# A helical minibinder against an SRPBCC domain-containing protein

Target, from a Cryomorphaceae bacterium: MIQTRVSHITKELIHKCIDLNAPRKRVWEVLTEEPCVRAWYSRFNPGSFAETDWQLGSKVRIDDGHGFGLVARVVENNPNYALKIEYLGFLENGQEDLESEDAHNVKGFTEAYKLYEEGGITTLSIEQETSEEYLGLFMGMWDQALLKIKELAENKPSTF

Starting binder, 91 residues: MTIKELIDMLAEAYESGDYEELVKELKKFRREFKRALKRLEREIEEDPGDEEVIEEYEEVYEEYKAFRRFRKIARLLFGPAFEELEKELEQ

Modelled complex:
């Protein structure tokens, strides 16, 4: 008899790449500038945005528009080349929860972006750590988010 | 219903936009876990050396932790609309 147990969190890595017909600098803007960030974040949760300056060591507060979301720290920022954040816990009712058991379940998981440009084409590589049971769900969501990032990067930004 | 099945339901709700059945199952799951943990805690208190009961408690508690993680992720992905529906079904 197979016993179904969840005894601890096993980290798995989502790794996906997409080619973008856009300069690396434009792709970087899409990943980090708020009008664009909201647009592709919506593939995970409509209304989500990031409150951060993206500087190495700074907090990133990912807020669903109602004071709930994730809190992370920037652990790598090489402008136009690489960005990595490490989760610390949750945002709940506008307050950071970094110490609860729930916070510890996500603490230390990372989300990373790398950009490489060759011949006018930028390759975006993402890596996100998650638990095994959620791998399929987040892989599907990343597929949609990456297509939106591509759309934003390959189109002119709105100036009006 | 298992946590894996809840995750499958979450994926289906994401595609359809209809979370009502998922929320009903979450409420049922929460109630069942609380009842089981309370019962096992009493049994351990009455016989702290009962290794079979202690092992069952640990298994249920690990599933309860997985359920709490699931609920948090569901809230993270689906926001206030999910929370409002959950409140309506708490009764």
């Amino acid at each position: 008899m197979i016993q179904t147990r969840v005894s601890h969190i096993t980290k798995e890595l989502i790794h996906k790449c997409i080619d973008l017909n856009a300069p690396r600098k434009r792709v970087w803007e899409v990943l980090t500038e708020e009008p664009c960030v909201r647009a592709w974040y919506s593939r995970f949760n409509p209304g989500s945005f990031a409150e951060t300056d993206w500087q190495l060591g700074s907090k990133v507060r990912i807020d669903d528009g109602h004071g709930f979301g994730l809190v992370a720290r920037v652990v790598e920022n090489n402008p136009n080349y690489a960005l990595k954040i490490e989760y610390l816990g949750f945002l709940e009712n506008g307050q950071e929860d970094l110490e609860s058991e729930d916070a510890h379940n996500v603490k230390g998981f990372t989300e990373a972006y790398k950009l490489y440009e060759e011949g006018g084409i930028t390759t975006l590589s993402i890596e996100q750590e998650t638990s095994e049971e959620y791998l399929g769900l987040f892989m599907g969501m990343w597929d949609q988010a990456l297509l939106k990032i591509k759309e934003l990067a390959e189109n002119k930004p709105s100036t009006f | 219903m298992t946590i894996k099945e809840l995750i499958d339901m979450l994926a289906e709700a994401y595609e359809s936009g209809d979370y009502e059945e998922l929320v009903k199952e979450l409420k049922k799951f929460r109630r069942e876990f609380k009842r089981a943990l309370k019962r096992l805690e009493r049994e351990i208190e009455e016989d702290p050396g009962d290794e079979e009961v202690i092992e069952e408690y640990e298994e249920v508690y690990e599933e309860y932790k997985a359920f709490r993680r699931f609920r948090k992720i569901a809230r993270l992905l689906f926001g206030p609309a999910f929370e409002e529906l959950e409140k309506e079904l708490e009764q």

The site combined a largely hydrophobic surface (target F68, L70, F90, Y134, L137, F138 and M141) with the acidic residues D64, E92, E101 and D102. The binder covered it mainly with helix 3, assisted by helix 1. All structures and binding effects described here were computed, and only experiments could confirm them.

## Helix 1 and the flanks of helix 3

The mutant I7->L was predicted to bind far more weakly. Binder I7, in helix 1, had rested against target E133 and Y134, whereas the leucine version could not be docked reliably. The two side chains are the same size, so the position of the branch may have mattered. The starting sequence remained the working design.

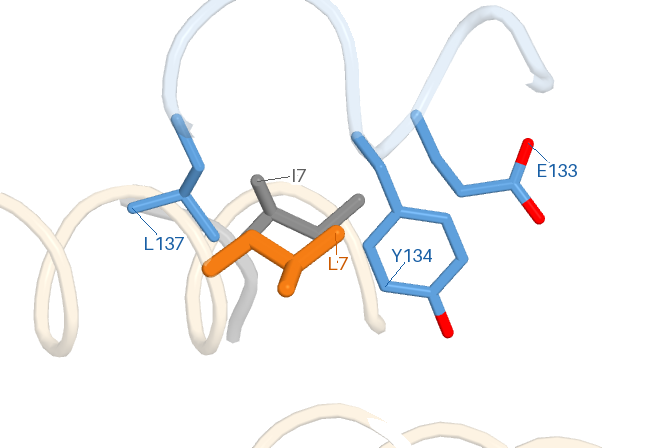
The I7->L swap near target E133, Y134 and L137, with the old side chain gray, the new one orange and target residues blue. The close-ups each come from a single predicted structure, whose polar contacts are dashed; only those that persist from model to model count as bonds in the text.

R68->E + G79->F gave a poorer predicted binder and was dropped. The phenylalanine, in the loop after helix 3, reached target D64 and H66 and made a backbone hydrogen bond to N45. The glutamate, however, gave up the salt bridge from binder R68 to target E101. Acid facing acid could have been costly, as could the loss of a flexible glycine.

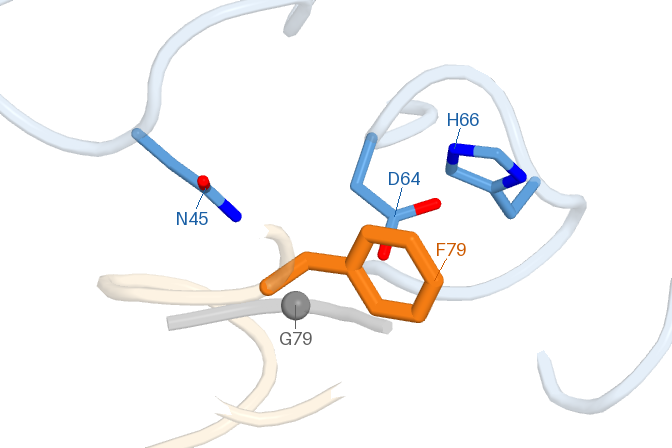
The G79->F swap with target N45, D64 and H66.

E63->Q left predicted binding about the same and was not kept. Neither residue at this helix 3 position touched the target consistently. The bridge from binder R68 to target E101 disappeared here too, suggesting that it was not essential by itself.

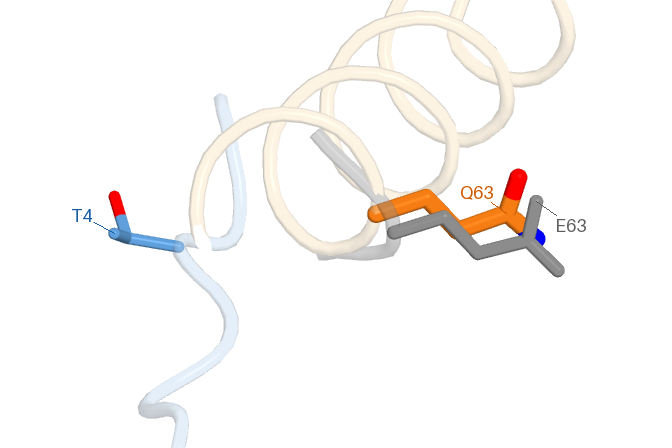
The E63->Q swap with target T4.

I7->V was also computed to be roughly neutral, so isoleucine stayed. Valine held on to target E133 and Y134 and added L137, although binder Y14 lost its hydrogen bond to the backbone of target R43. Valine and isoleucine both branch at the beta carbon, which may explain why this position tolerated them but not leucine.

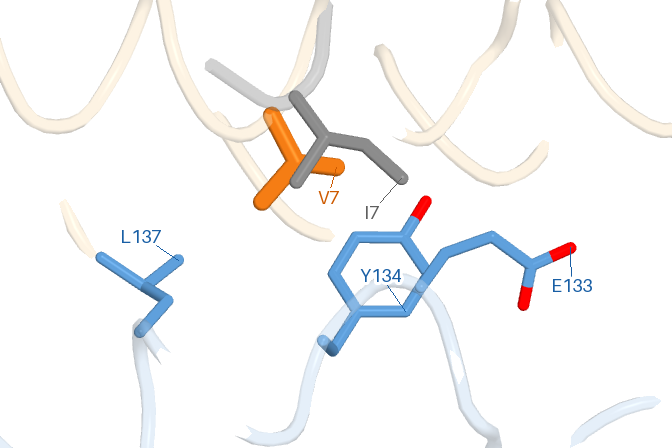
The I7->V swap with target E133, Y134 and L137.

## Helix 3 across the aromatic surface

The predicted effect of K72->R was negative, and lysine was retained. Binder K72 had lain against target F68 and F90 while forming salt bridges with E92 and D102. Arginine preserved the charge but yielded no trustworthy pose, perhaps because its broad guanidinium group fitted poorly between rings and acids.

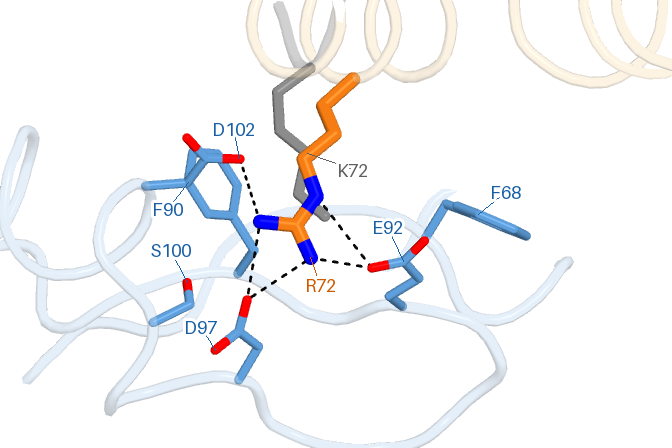
The K72->R swap among target F68, F90, E92 and D102.

I73->F + L76->Q was computed to be unfavorable and was discarded. Binder position 73 traded target Y134 for M141. L76 had nestled against target F68, G69 and L70, with a backbone hydrogen bond to N45, but glutamine only grazed N45 and nearby residues. The binder shifted on the target, possibly through added bulk, lost hydrophobic packing or both.

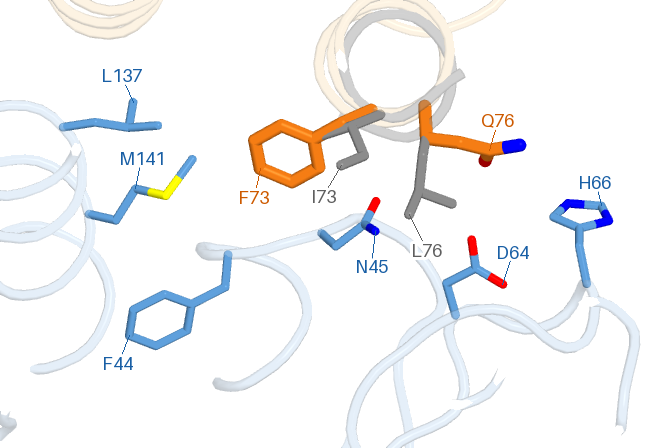
The I73->F and L76->Q swaps, with the old binder laid onto the new pose, near target N45, H66, L137 and M141.

R69->N was predicted to bind more tightly and became the working design. Arginine had touched target I9 and N105, while asparagine kept only N105. Two turns away, binder Y61 now leaned on target E101 and hydrogen-bonded to it. The shorter side chain may have let this stretch of helix 3 settle more comfortably.

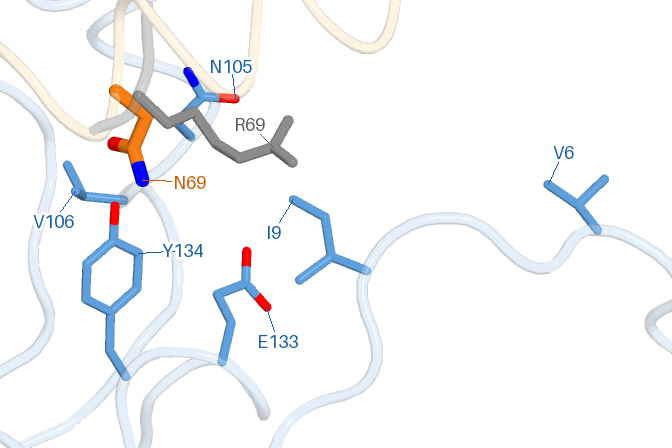
The R69->N swap with target I9, N105 and Y134.

I73->T + R75->Y had a strongly negative predicted effect and was rejected. The swaps removed the isoleucine that met target Y134 and the arginine that paired with target D64 and lay on F68. No credible pose emerged, so the loss could not be traced to either swap.

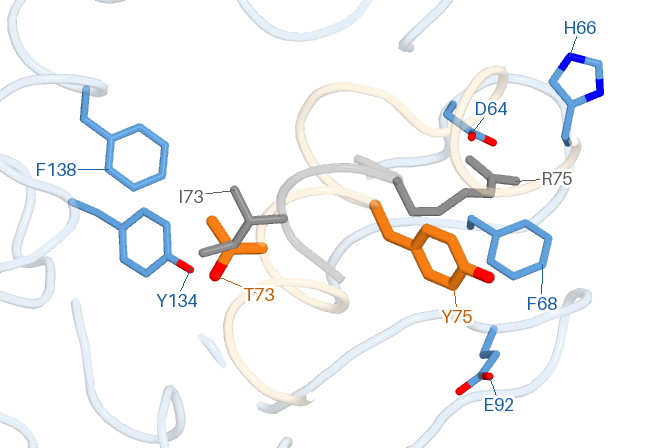
The I73->T and R75->Y swaps with target D64, F68, Y134 and F138.

L76->E made a far poorer predicted binder, and leucine stayed. With glutamate in place of the side chain that had covered target F68, G69 and L70, the complex could not be modelled with confidence. Burying a charge against nonpolar groups is expensive, and the earlier glutamine mutant was also consistent with a need for hydrophobic character here.

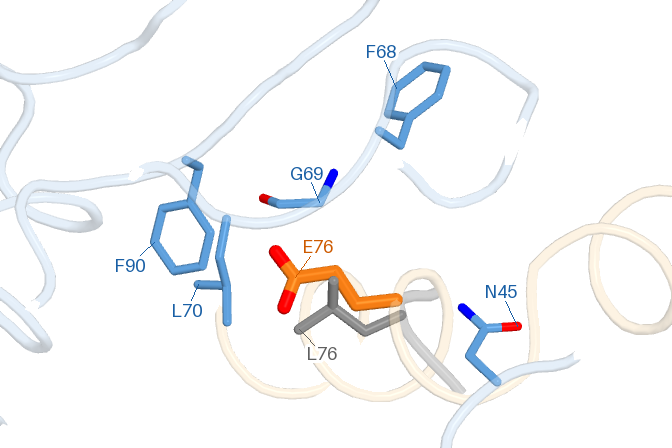
The L76->E swap with target N45, F68, G69 and L70.

K72->N + R75->Y was predicted to bind more weakly and was set aside. Asparagine still touched target F68 and F90, but offered a hydrogen bond to D102 in place of the lysine's salt bridges. Tyrosine kept target F68 and gained a backbone hydrogen bond to N45, while losing the bridge to D64. Stripping positive charge from beside these acids was a plausible cause.

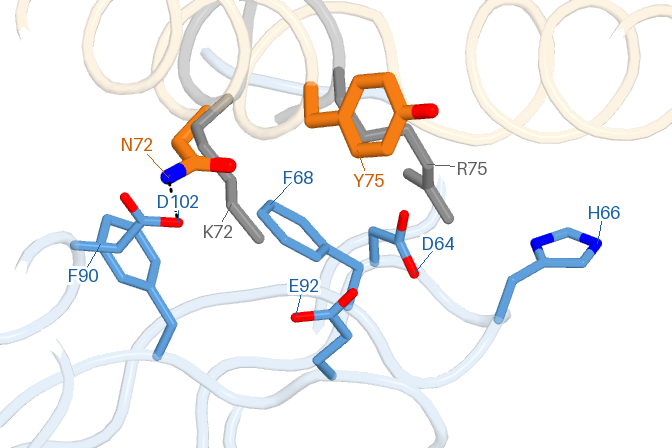
The K72->N and R75->Y swaps with target D64, F68, F90, E92 and D102.

For I73->M + G79->Q, the predicted effect was negative, and the working design stood. Methionine reached target F138 as well as Y134, while glutamine made no lasting contact. The pose moved, separating binder Y61 from target E101 and binder P80 from target H66. Either swap could have caused the displacement.

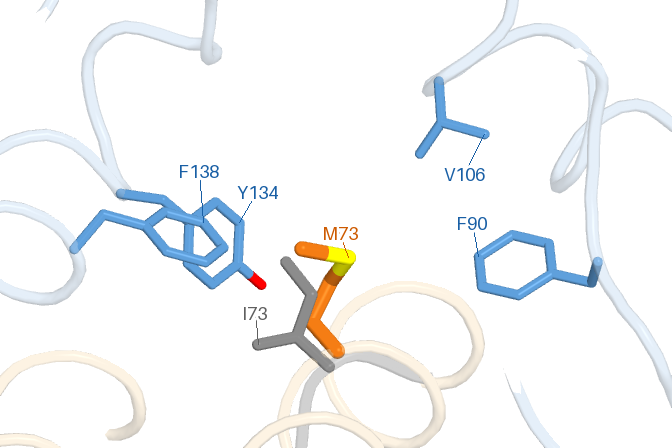
The I73->M swap with target F90, V106, Y134 and F138.

## The interface rim and helix 2

K27->V + K65->R was a better predicted binder, and both swaps entered the working design. Position 27, in helix 2, did not engage the target with either residue. Binder K65 had lain against target E101, whereas arginine hydrogen-bonded to N105. Binder Y14 also gained target L137, and binder I73 gained target F138. The new polar contact may have helped, but its share was not isolated.

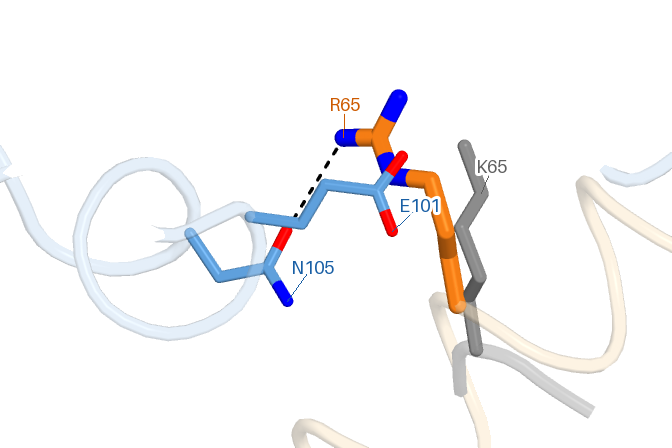
The K65->R swap with target E101 and N105.

E58->Q made little difference to predicted binding and was not adopted. The glutamate in helix 3 had no stable partner, while glutamine hydrogen-bonded to the backbone of target Q3 and R5 and touched T4. The target's N-terminal segment may be too exposed or mobile for such contacts to add much.

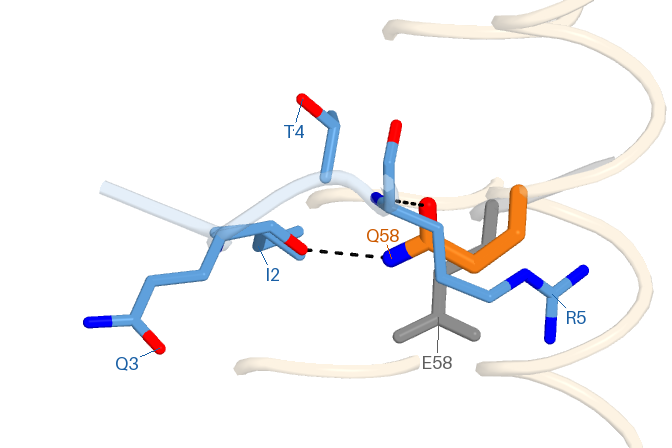
The E58->Q swap with target Q3, T4 and R5.

F29->E + L77->I was computed to be favorable, and the pair was carried forward. Position 29 of helix 2 stayed out of steady contact, and isoleucine met target M141 just as leucine had. Binder L76 gained packing against target N45, while binder Y14 lost target L137. These small changes did not clearly explain the improvement.

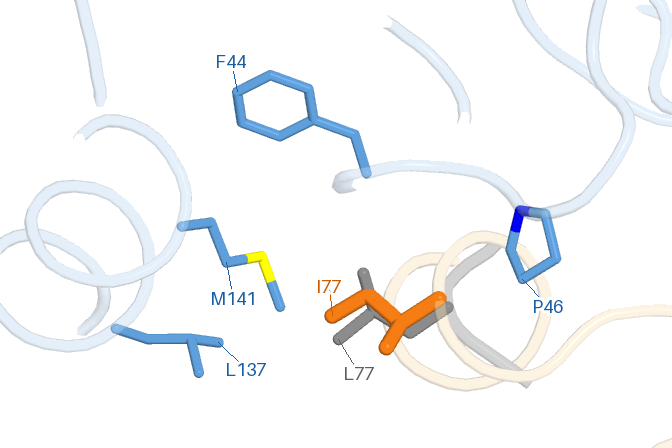
The L77->I swap with target F44, P46, L137 and M141.

E58->Q + Y61->H was predicted to bind about as well as the working design and was not taken up. Glutamine again reached the backbone of target Q3. Histidine preserved the tyrosine's hydrogen bond to target E101 but packed against T4 instead, suggesting that either polar ring could serve here.

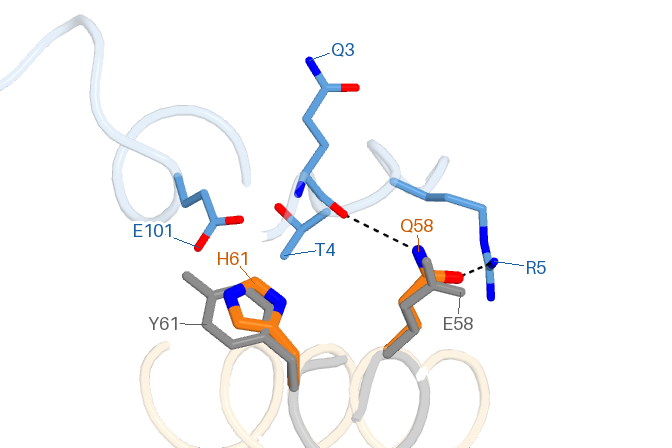
The E58->Q and Y61->H swaps with target Q3, T4, R5 and E101.

## The assembled interface

The best design carried K27->V + F29->E + K65->R + R69->N + L77->I. It was a far better predicted binder than the start, with a confidently modelled interface in which binder R65 lay against target E101.

Final binder: MTIKELIDMLAEAYESGDYEELVKELVKERREFKRALKRLEREIEEDPGDEEVIEEYEEVYEEYRAFRNFRKIARLIFGPAFEELEKELEQ

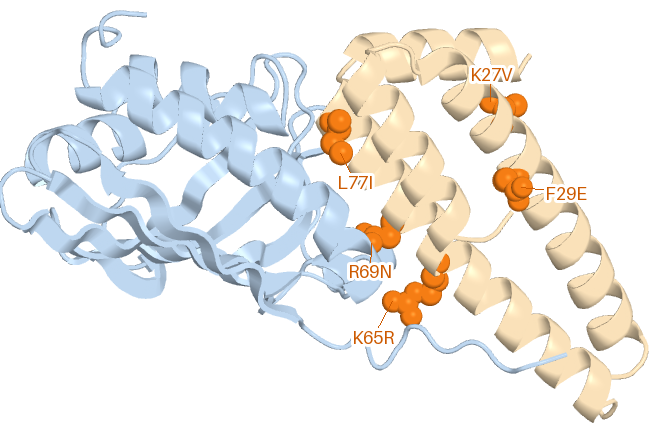
The whole final complex, with the target pale blue, the binder pale orange and the side chains that differ from the start as orange spheres.

## What the site asked of a binder

The predictions favored a hydrophobic core with closely matched shapes. Binder L76 covered target F68, G69 and L70, I73 met target Y134 and F138, and I77 met target M141. Helix 1 added L10 against target L137, Y14 against target M141 and R43, and a beta-branched residue at position 7 against target E133 and Y134.

Around that core, the models favored positive charge facing the target's acids: lysine specifically at binder position 72, and arginine at 65, 68 and 75, although those three were changed only in paired swaps. Asparagine was preferred to arginine at 69, and a polar ring at 61 suited target E101.

The swaps to avoid, by prediction, were leucine at 7, arginine at 72 and glutamate at 76. Every pair that replaced I73 or G79 also fared worse, with individual blame uncertain. Extra contacts with the target's N-terminus brought no clear predicted gain.